Biochemist: Our target is a bacterial RelE/ParE family toxin from a type II toxin-antitoxin system.

Its sequence is: MAWTIEYTDPAVKALRKLDRAQARRITAYIRELTGLDDPHQRGKGLTGPLAGLWRYRVGDYRIICDLNADRLAIIALTIEHRSQAYR

The starting nanobody, numbered sequentially, is: QVQLVESGGGLVQPGRSLRLSCAASGYSGVPYRTAWYRQAPGKQRELVASIDILGDIEYADSVKGRFTISRDNGKNTVYLQMNSLKPEDTAVYYCNVHFNNYWGQGTQVTVSS

Here is the predicted structure of the unmutated complex.
Amino acid sequence: MAWTIEYTDPAVKALRKLDRAQARRITAYIRELTGLDDPHQRGKGLTGPLAGLWRYRVGDYRIICDLNADRLAIIALTIEHRSQAYR
Amino acid sequence: QVQLVESGGGLVQPGRSLRLSCAASGYSGVPYRTAWYRQAPGKQRELVASIDILGDIEYADSVKGRFTISRDNGKNTVYLQMNSLKPEDTAVYYCNVHFNNYWGQGTQVTVSS
């Protein structure tokens, strides 16, 4: 079964603000997750208000994803620099 | 439930142009990659052009310089402008969103004198 990849409007906007090389590293990483038996094999599950979501790290960036098993979709919700995530 | 609708195919003379559209609905975000493939009778389906969410574009060598892929994010529609059409371009054209998971029904393009 092949997982699909979607990006929310905020995630696309964040990607387009990055230099092309960093944006490409992030999209390549997310694409590589589709080659796993289960994308939960990487990253970490979030707790608290974000419980049920998954986080991946690519360089200095964190990507918050909804891993929807019913649709087999990896949905990138937000992409943030880790220094901004210290709030 | 993703739905894909291709349109714009037809019968044209060599050297003319057609514009194909792929309208997609039923998913919650922007697909990472949208691509056009084509399949002529007796041949394997081949990539024609693709565009991703960063605007990176790929073309098959056989269509480079003649075909242009573009996206209208406001309408969630991807276009394939096909100029200088040749008989070798005759095929059913399919759009695909994401890597091989969602396909349209196809639209026939026939280039014949």
């Amino acid at each position: 079964m092949a997982w699909t990849i979607e990006y929310t409007d905020p995630a696309v906007k964040a990607l387009r603000k990055l230099d092309r090389a960093q944006a490409r590293r992030i999209t390549a990483y997310i694409r590589e997750l589709t080659g796993l038996d289960d994308p939960h094999q990487r990253g970490k599950g979030l707790t608290g208000p974000l419980a049920g979501l998954w986080r991946y790290r690519v360089g200095d960036y964190r990507i918050i994803c909804d891993l929807n098993a019913d649709r087999l979709a990896i949905i990138a919700l937000t992409i943030e620099h880790r220094s901004q995530a210290y709030r | 439930q993703v739905q894909l609708v291709e349109s714009g195919g037809g019968l044209v003379q060599p050297g003319r142009s057609l514009r194909l559209s792929c309208a997609a609905s039923g998913y919650s975000g922007v697909p990472y990659r949208t691509a056009w493939y084509r399949q002529a009778p007796g041949k394997q389906r081949e990539l024609v052009a693709s565009i991703d969410i960063l605007g990176d574009i790929e073309y098959a060598d056989s269509v480079k310089g003649r075909f242009t892929i573009s996206r209208d994010n406001g309408k969630n529609t991807v276009y394939l402008q096909m100029n200088s059409l040749k008989p070798e371009d005759t095929a059913v054209y399919y759009c695909n969103v994401h890597f091989n998971n969602y396909w349209g029904q196809g639209t026939q393009v026939t280039v014949s004198s």

Where does it sit?

Structural biologist: Every structure and outcome here is a computed prediction, not an assay result. CDR1 runs along the target's strand from Ile5 to Tyr7, with CDR3 nearby. CDR2 faces target helices bearing Arg16, Arg20 and Arg24.

Biochemist: In CDR2, Ile53 rests on target Tyr7 and makes a backbone hydrogen bond to Arg16. After I53L, does the binder attach better?

Structural biologist: No, it is predicted to attach less well. The mutant has no reliable pose, so a preference for isoleucine's branching is only a guess.

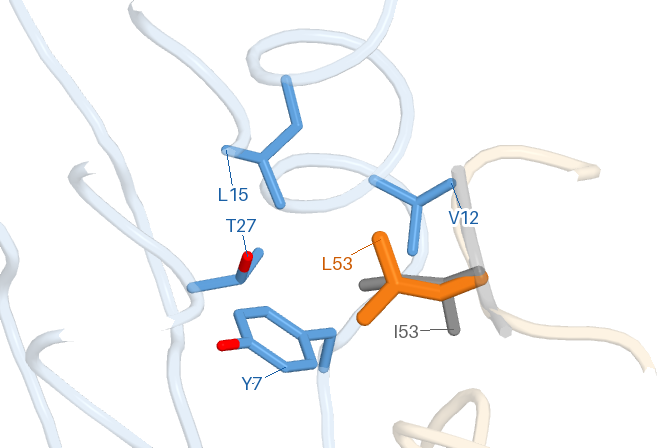
I53L, with the old side chain gray, the new one orange, and target Tyr7, Val12, Leu15 and Thr27 blue. In every panel, a dashed line is a polar contact in that particular model; some don't hold up in repeat predictions, and the text doesn't count them.

Biochemist: CDR1's Tyr27 touches target Glu6, and CDR2's Asp56 forms salt bridges with target Arg20 and Arg24. Is Y27D/D56F stronger or weaker?

Structural biologist: Far weaker, by prediction, with no dependable pose. Placing an acid near Glu6 and removing one from the arginines could both hurt.

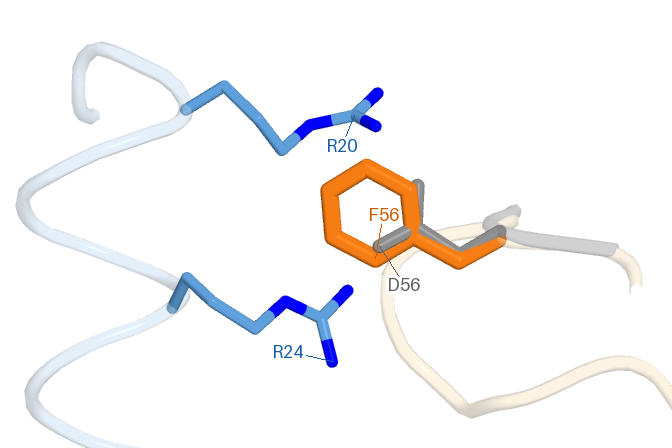
D56F laid onto the parent's pose, with target Arg20 and Arg24.

Biochemist: Binder Leu54 lies against target Leu15, Ala23, Arg24 and Thr27. CDR3's His98 contacts target Thr4 and hydrogen-bonds to Ile5's backbone. If we change both along with the salt-bridging Asp56, in L54N/D56Y/H98L, do we lose affinity?

Structural biologist: Yes, predicted affinity falls sharply, and the placement is uncertain. Lost hydrophobic contact and charge pairing are plausible causes, but the swaps cannot be separated.

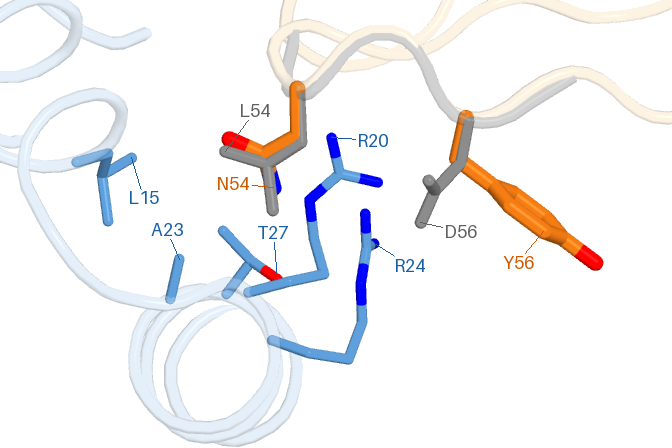
L54N and D56Y on the parent's pose, with target Leu15, Arg20, Ala23, Arg24 and Thr27.

Biochemist: Does H98D alone, replacing that histidine beside target Thr4 and Ile5, improve attachment?

Structural biologist: Yes, it is predicted to attach better, and becomes the parent. Asp98 only grazes those residues, and binder Tyr32 loses its packing and backbone bond with target Ile5. The contacts don't explain the gain.

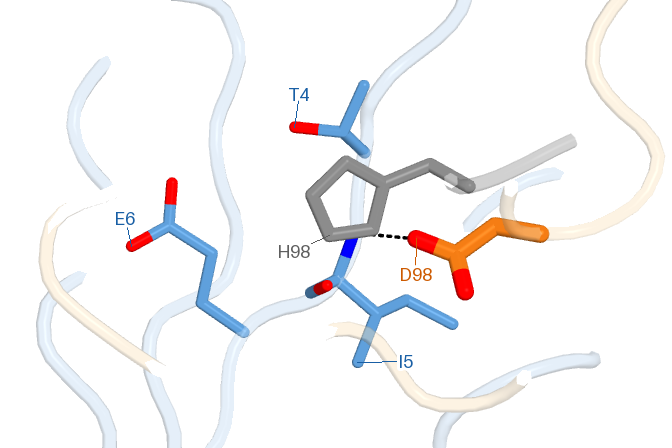
H98D beside target Thr4, Ile5 and Glu6.

Biochemist: CDR1's Arg33 has no consistent target contact. Would you call R33D stronger or weaker?

Structural biologist: Much weaker in the model, with no settled pose. Reversing the charge may disturb the binder's own loops.

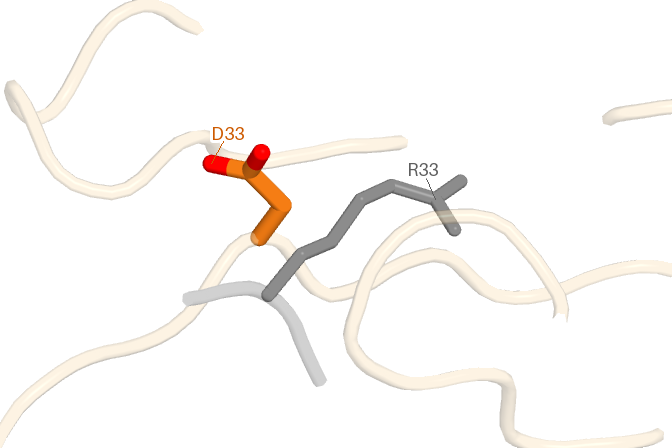
R33D, with no target residue close enough to draw.

Biochemist: Binder Tyr32 touches target Tyr7, Thr27 and Arg31, hydrogen-bonding to that arginine. Does Y32S cost affinity?

Structural biologist: No, predicted affinity is kept, and the parent stays. Ser32 contacts target Ile5 and Tyr7 and regains the backbone bond to Ile5, which binder Asp98 now also packs against. Better strand pairing may offset the lost ring.

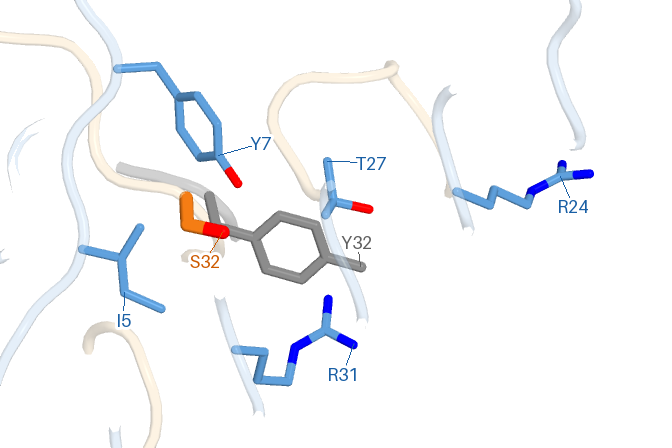
Y32S with target Ile5, Tyr7, Arg24, Thr27 and Arg31.

Biochemist: Binder Val30 pairs backbones with target Tyr7 and touches Val12. Binder Asp52 forms a salt bridge with target Arg24, while Asp98 skims the target's strand. Does V30T/D52W/D98L attach better?

Structural biologist: No, modelled attachment is far poorer, with no trustworthy pose. Trading a salt bridge for bulky tryptophan is one suspect among the three swaps.

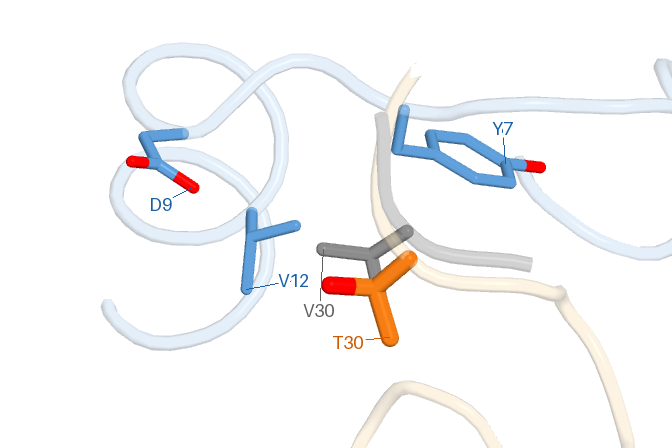
V30T on the parent's pose, with target Tyr7, Asp9 and Val12.

Biochemist: CDR1's Ser28 hydrogen-bonds to target Glu6 through both backbone and side chain. Is S28H stronger or weaker?

Structural biologist: Neither; the prediction is comparable, so serine stays. His28 keeps the backbone bond and leans on target Arg71, perhaps compensating for the lost side-chain bond.

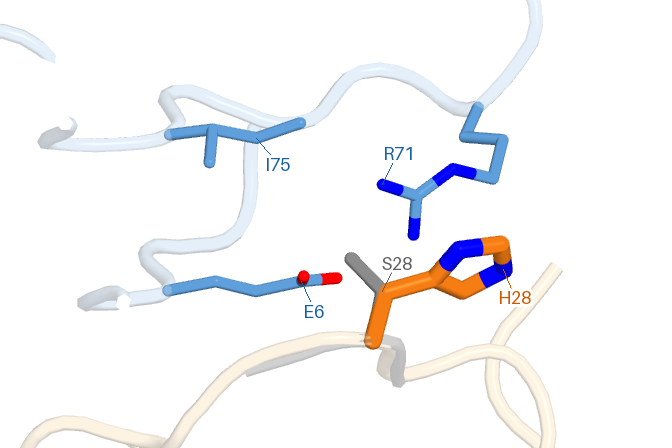
S28H with target Glu6, Arg71 and Ile75.

Biochemist: CDR3's Phe99 rests against target Arg31. If we make F99S, do we lose affinity?

Structural biologist: No, computed affinity holds, though the swap isn't adopted. Ser99 only brushes target Ala2 through Ile5, suggesting the ring's contact contributes little.

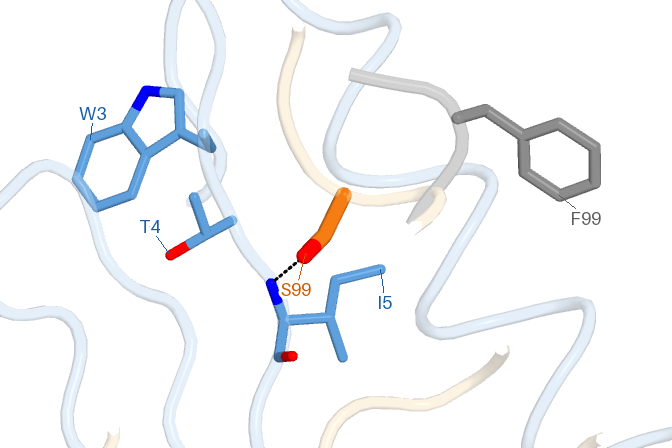
F99S, with the parent laid onto the mutant's pose, near target Trp3, Thr4 and Ile5.

Biochemist: Back to binder Val30, beside target Tyr7 and Val12. Does V30L attach better?

Structural biologist: No, it is expected to attach about as before, and valine stays. The backbone bond to Tyr7 survives, while the Val12 contact and binder Tyr32's hydrogen bond to target Arg31 go. The backbone probably matters most here.

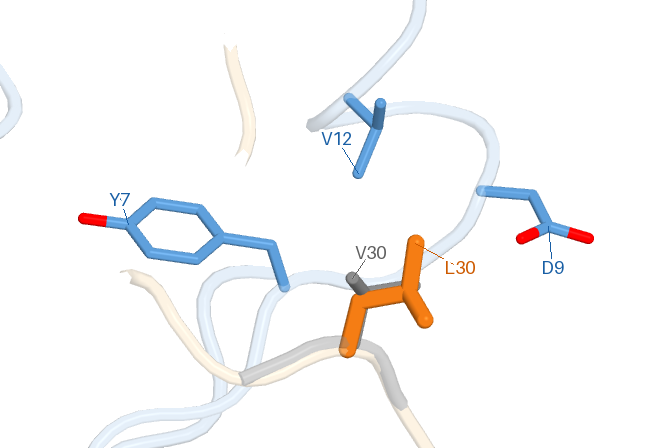
V30L with target Tyr7, Asp9 and Val12.

Biochemist: In this parent, Leu54 nestles against target Arg20, Ala23 and Arg24. Would L54Y be stronger or weaker?

Structural biologist: Weaker, as modelled. The binder sits differently, and Tyr54 packs only against Arg20. The ring may be too large for this patch of helix.

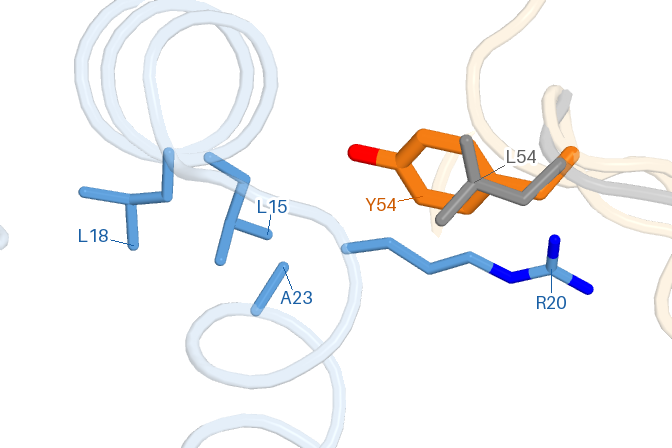
L54Y, with the parent laid onto the mutant's pose, near target Leu15, Leu18, Arg20 and Ala23.

Biochemist: Binder Tyr27 touches target Glu6, while CDR2's Gly55 has no regular partner. Do we lose affinity with Y27Q/G55D?

Structural biologist: No, we gain predicted affinity, and this becomes the parent. Gln27 still touches Glu6, and Asp55 forms a salt bridge with target Arg16. Binder Tyr32 recovers its packing and backbone bond with target Ile5 but loses its hydrogen bond to Arg31, and binder Asp98 settles against target Thr4. Another acid plausibly suits these basic helices, though either swap may contribute.

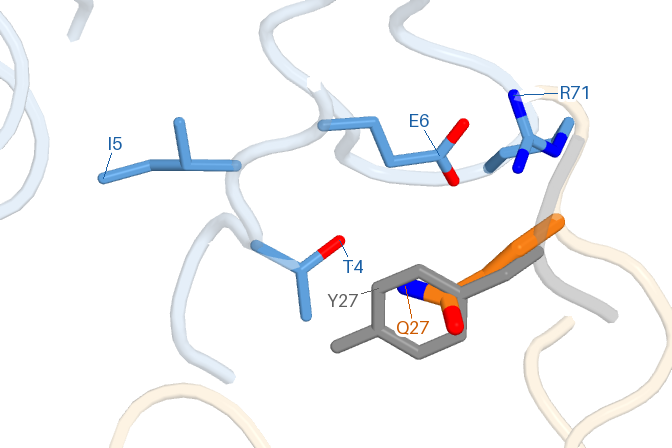
Y27Q with target Thr4, Ile5, Glu6 and Arg71.

Biochemist: CDR1's Pro31 just grazes target Ile5 and Glu6. After P31V, is attachment better?

Structural biologist: Yes, the prediction improves, and we carry it forward. Val31 hardly meets Ile5, so contacts offer no explanation. Valine favors extended backbones and may help the loop lie along the target's strand.

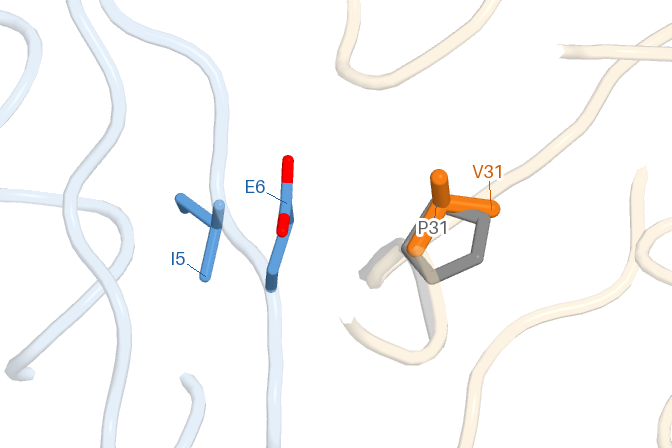
P31V beside target Ile5 and Glu6.

Biochemist: Binder Arg33 still lacks a steady target partner. Is R33D stronger or weaker in this parent?

Structural biologist: Far weaker again by prediction, without a reliable pose. That suggests an indirect role for the arginine.

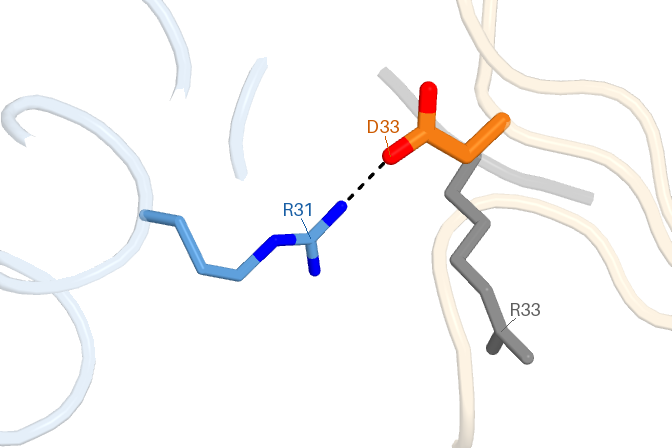
R33D with target Arg31.

Biochemist: What if we pair that swap with changing binder Gln27, which touches target Glu6? Does Q27Y/R33D lose affinity?

Structural biologist: Yes, computed affinity drops steeply, and no clear pose emerges. R33D alone does likewise, so this says little about tyrosine.

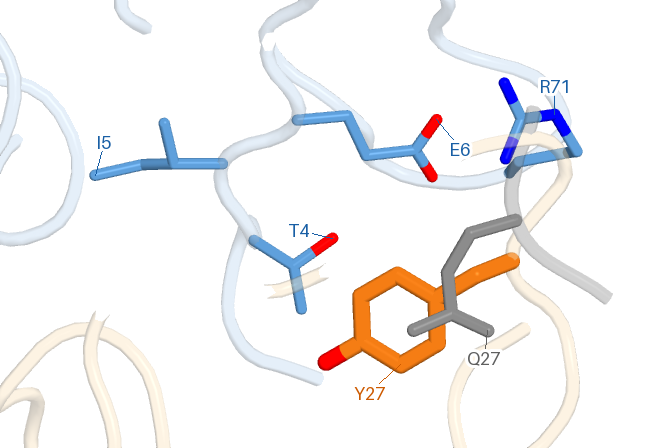
Q27Y with target Thr4, Ile5, Glu6 and Arg71.

Biochemist: Binder Ser28 now hydrogen-bonds to target Glu6 and Arg71, Val30 meets target Tyr7 and Val12, and Tyr32 spans target Ile5, Tyr7, Thr27 and Arg31. Does S28T/V30T/Y32S attach better?

Structural biologist: Yes, modelled attachment improves, making this the parent. All three backbone bonds to the strand persist, as does the bond to Arg71. The side-chain bond to Glu6 goes, along with these positions' contacts with target Val12, Thr27 and Arg31. Threonine's liking for strands may help, but no single swap can take the credit.

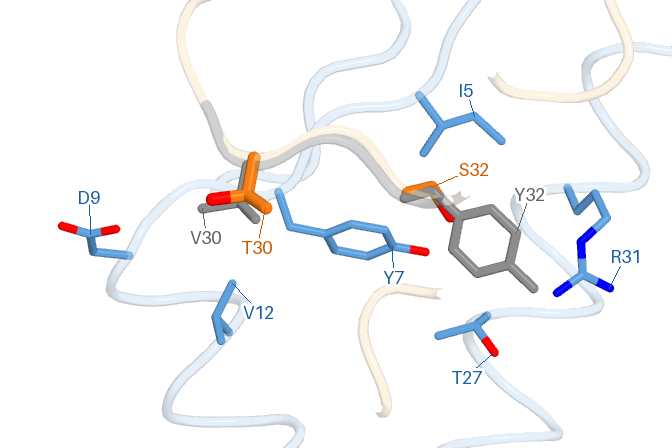
Y32S and V30T with target Ile5, Tyr7, Asp9, Val12, Thr27 and Arg31.

Biochemist: Binder Gln27 still lies against target Glu6. Is Q27Y by itself stronger or weaker?

Structural biologist: Weaker, the prediction says. Tyr27 also touches Glu6, and binder Thr28 even gains a hydrogen bond to it, so the contacts don't account for glutamine's advantage.

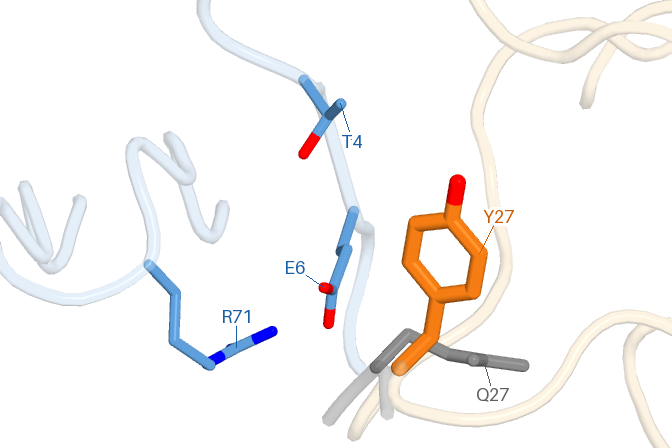
Q27Y with target Thr4, Glu6 and Arg71.

Biochemist: Which design is best overall?

Structural biologist: The one carrying Y27Q/S28T/V30T/P31V/Y32S/G55D/H98D. It is predicted to bind far better than the start, with a confidently modelled interface.

Its sequence is: QVQLVESGGGLVQPGRSLRLSCAASGQTGTVSRTAWYRQAPGKQRELVASIDILDDIEYADSVKGRFTISRDNGKNTVYLQMNSLKPEDTAVYYCNVDFNNYWGQGTQVTVSS

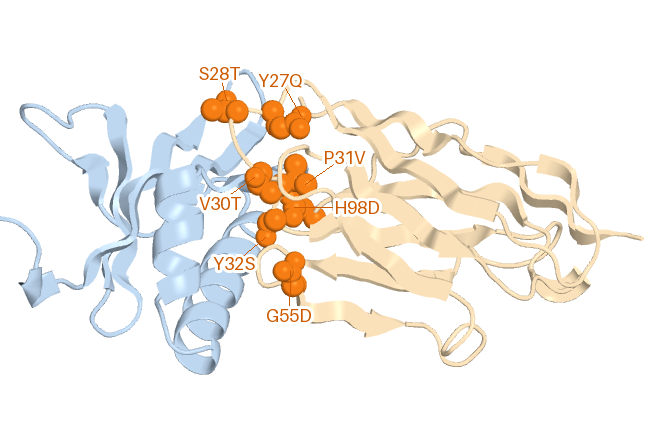
The final complex, with the target pale blue, the binder pale orange and the changed side chains as orange spheres.

Biochemist: So what does this target want from a binder?

Structural biologist: The predictions favor a CDR1 whose backbone, at positions 28, 29, 30 and 32, hydrogen-bonds to target Ile5, Glu6 and Tyr7. Side chains at 28, 30 and 32 have some latitude, with two threonines and a serine doing best together. Glutamine beats tyrosine at 27, and valine beats proline at 31.

In CDR2, they favor aliphatic Ile53 and Leu54 against target Tyr7 and the helices, surrounded by aspartates at 52, 55 and 56 that pair with target Arg16, Arg20 and Arg24. In CDR3, aspartate beats histidine at 98, while the ring at 99 seems dispensable.

They argue against leucine at binder position 53, tyrosine at 54 and especially aspartate in place of Arg33. Mutants trading binder Asp52 or Asp56 for aromatics also fare very poorly, although always alongside other swaps.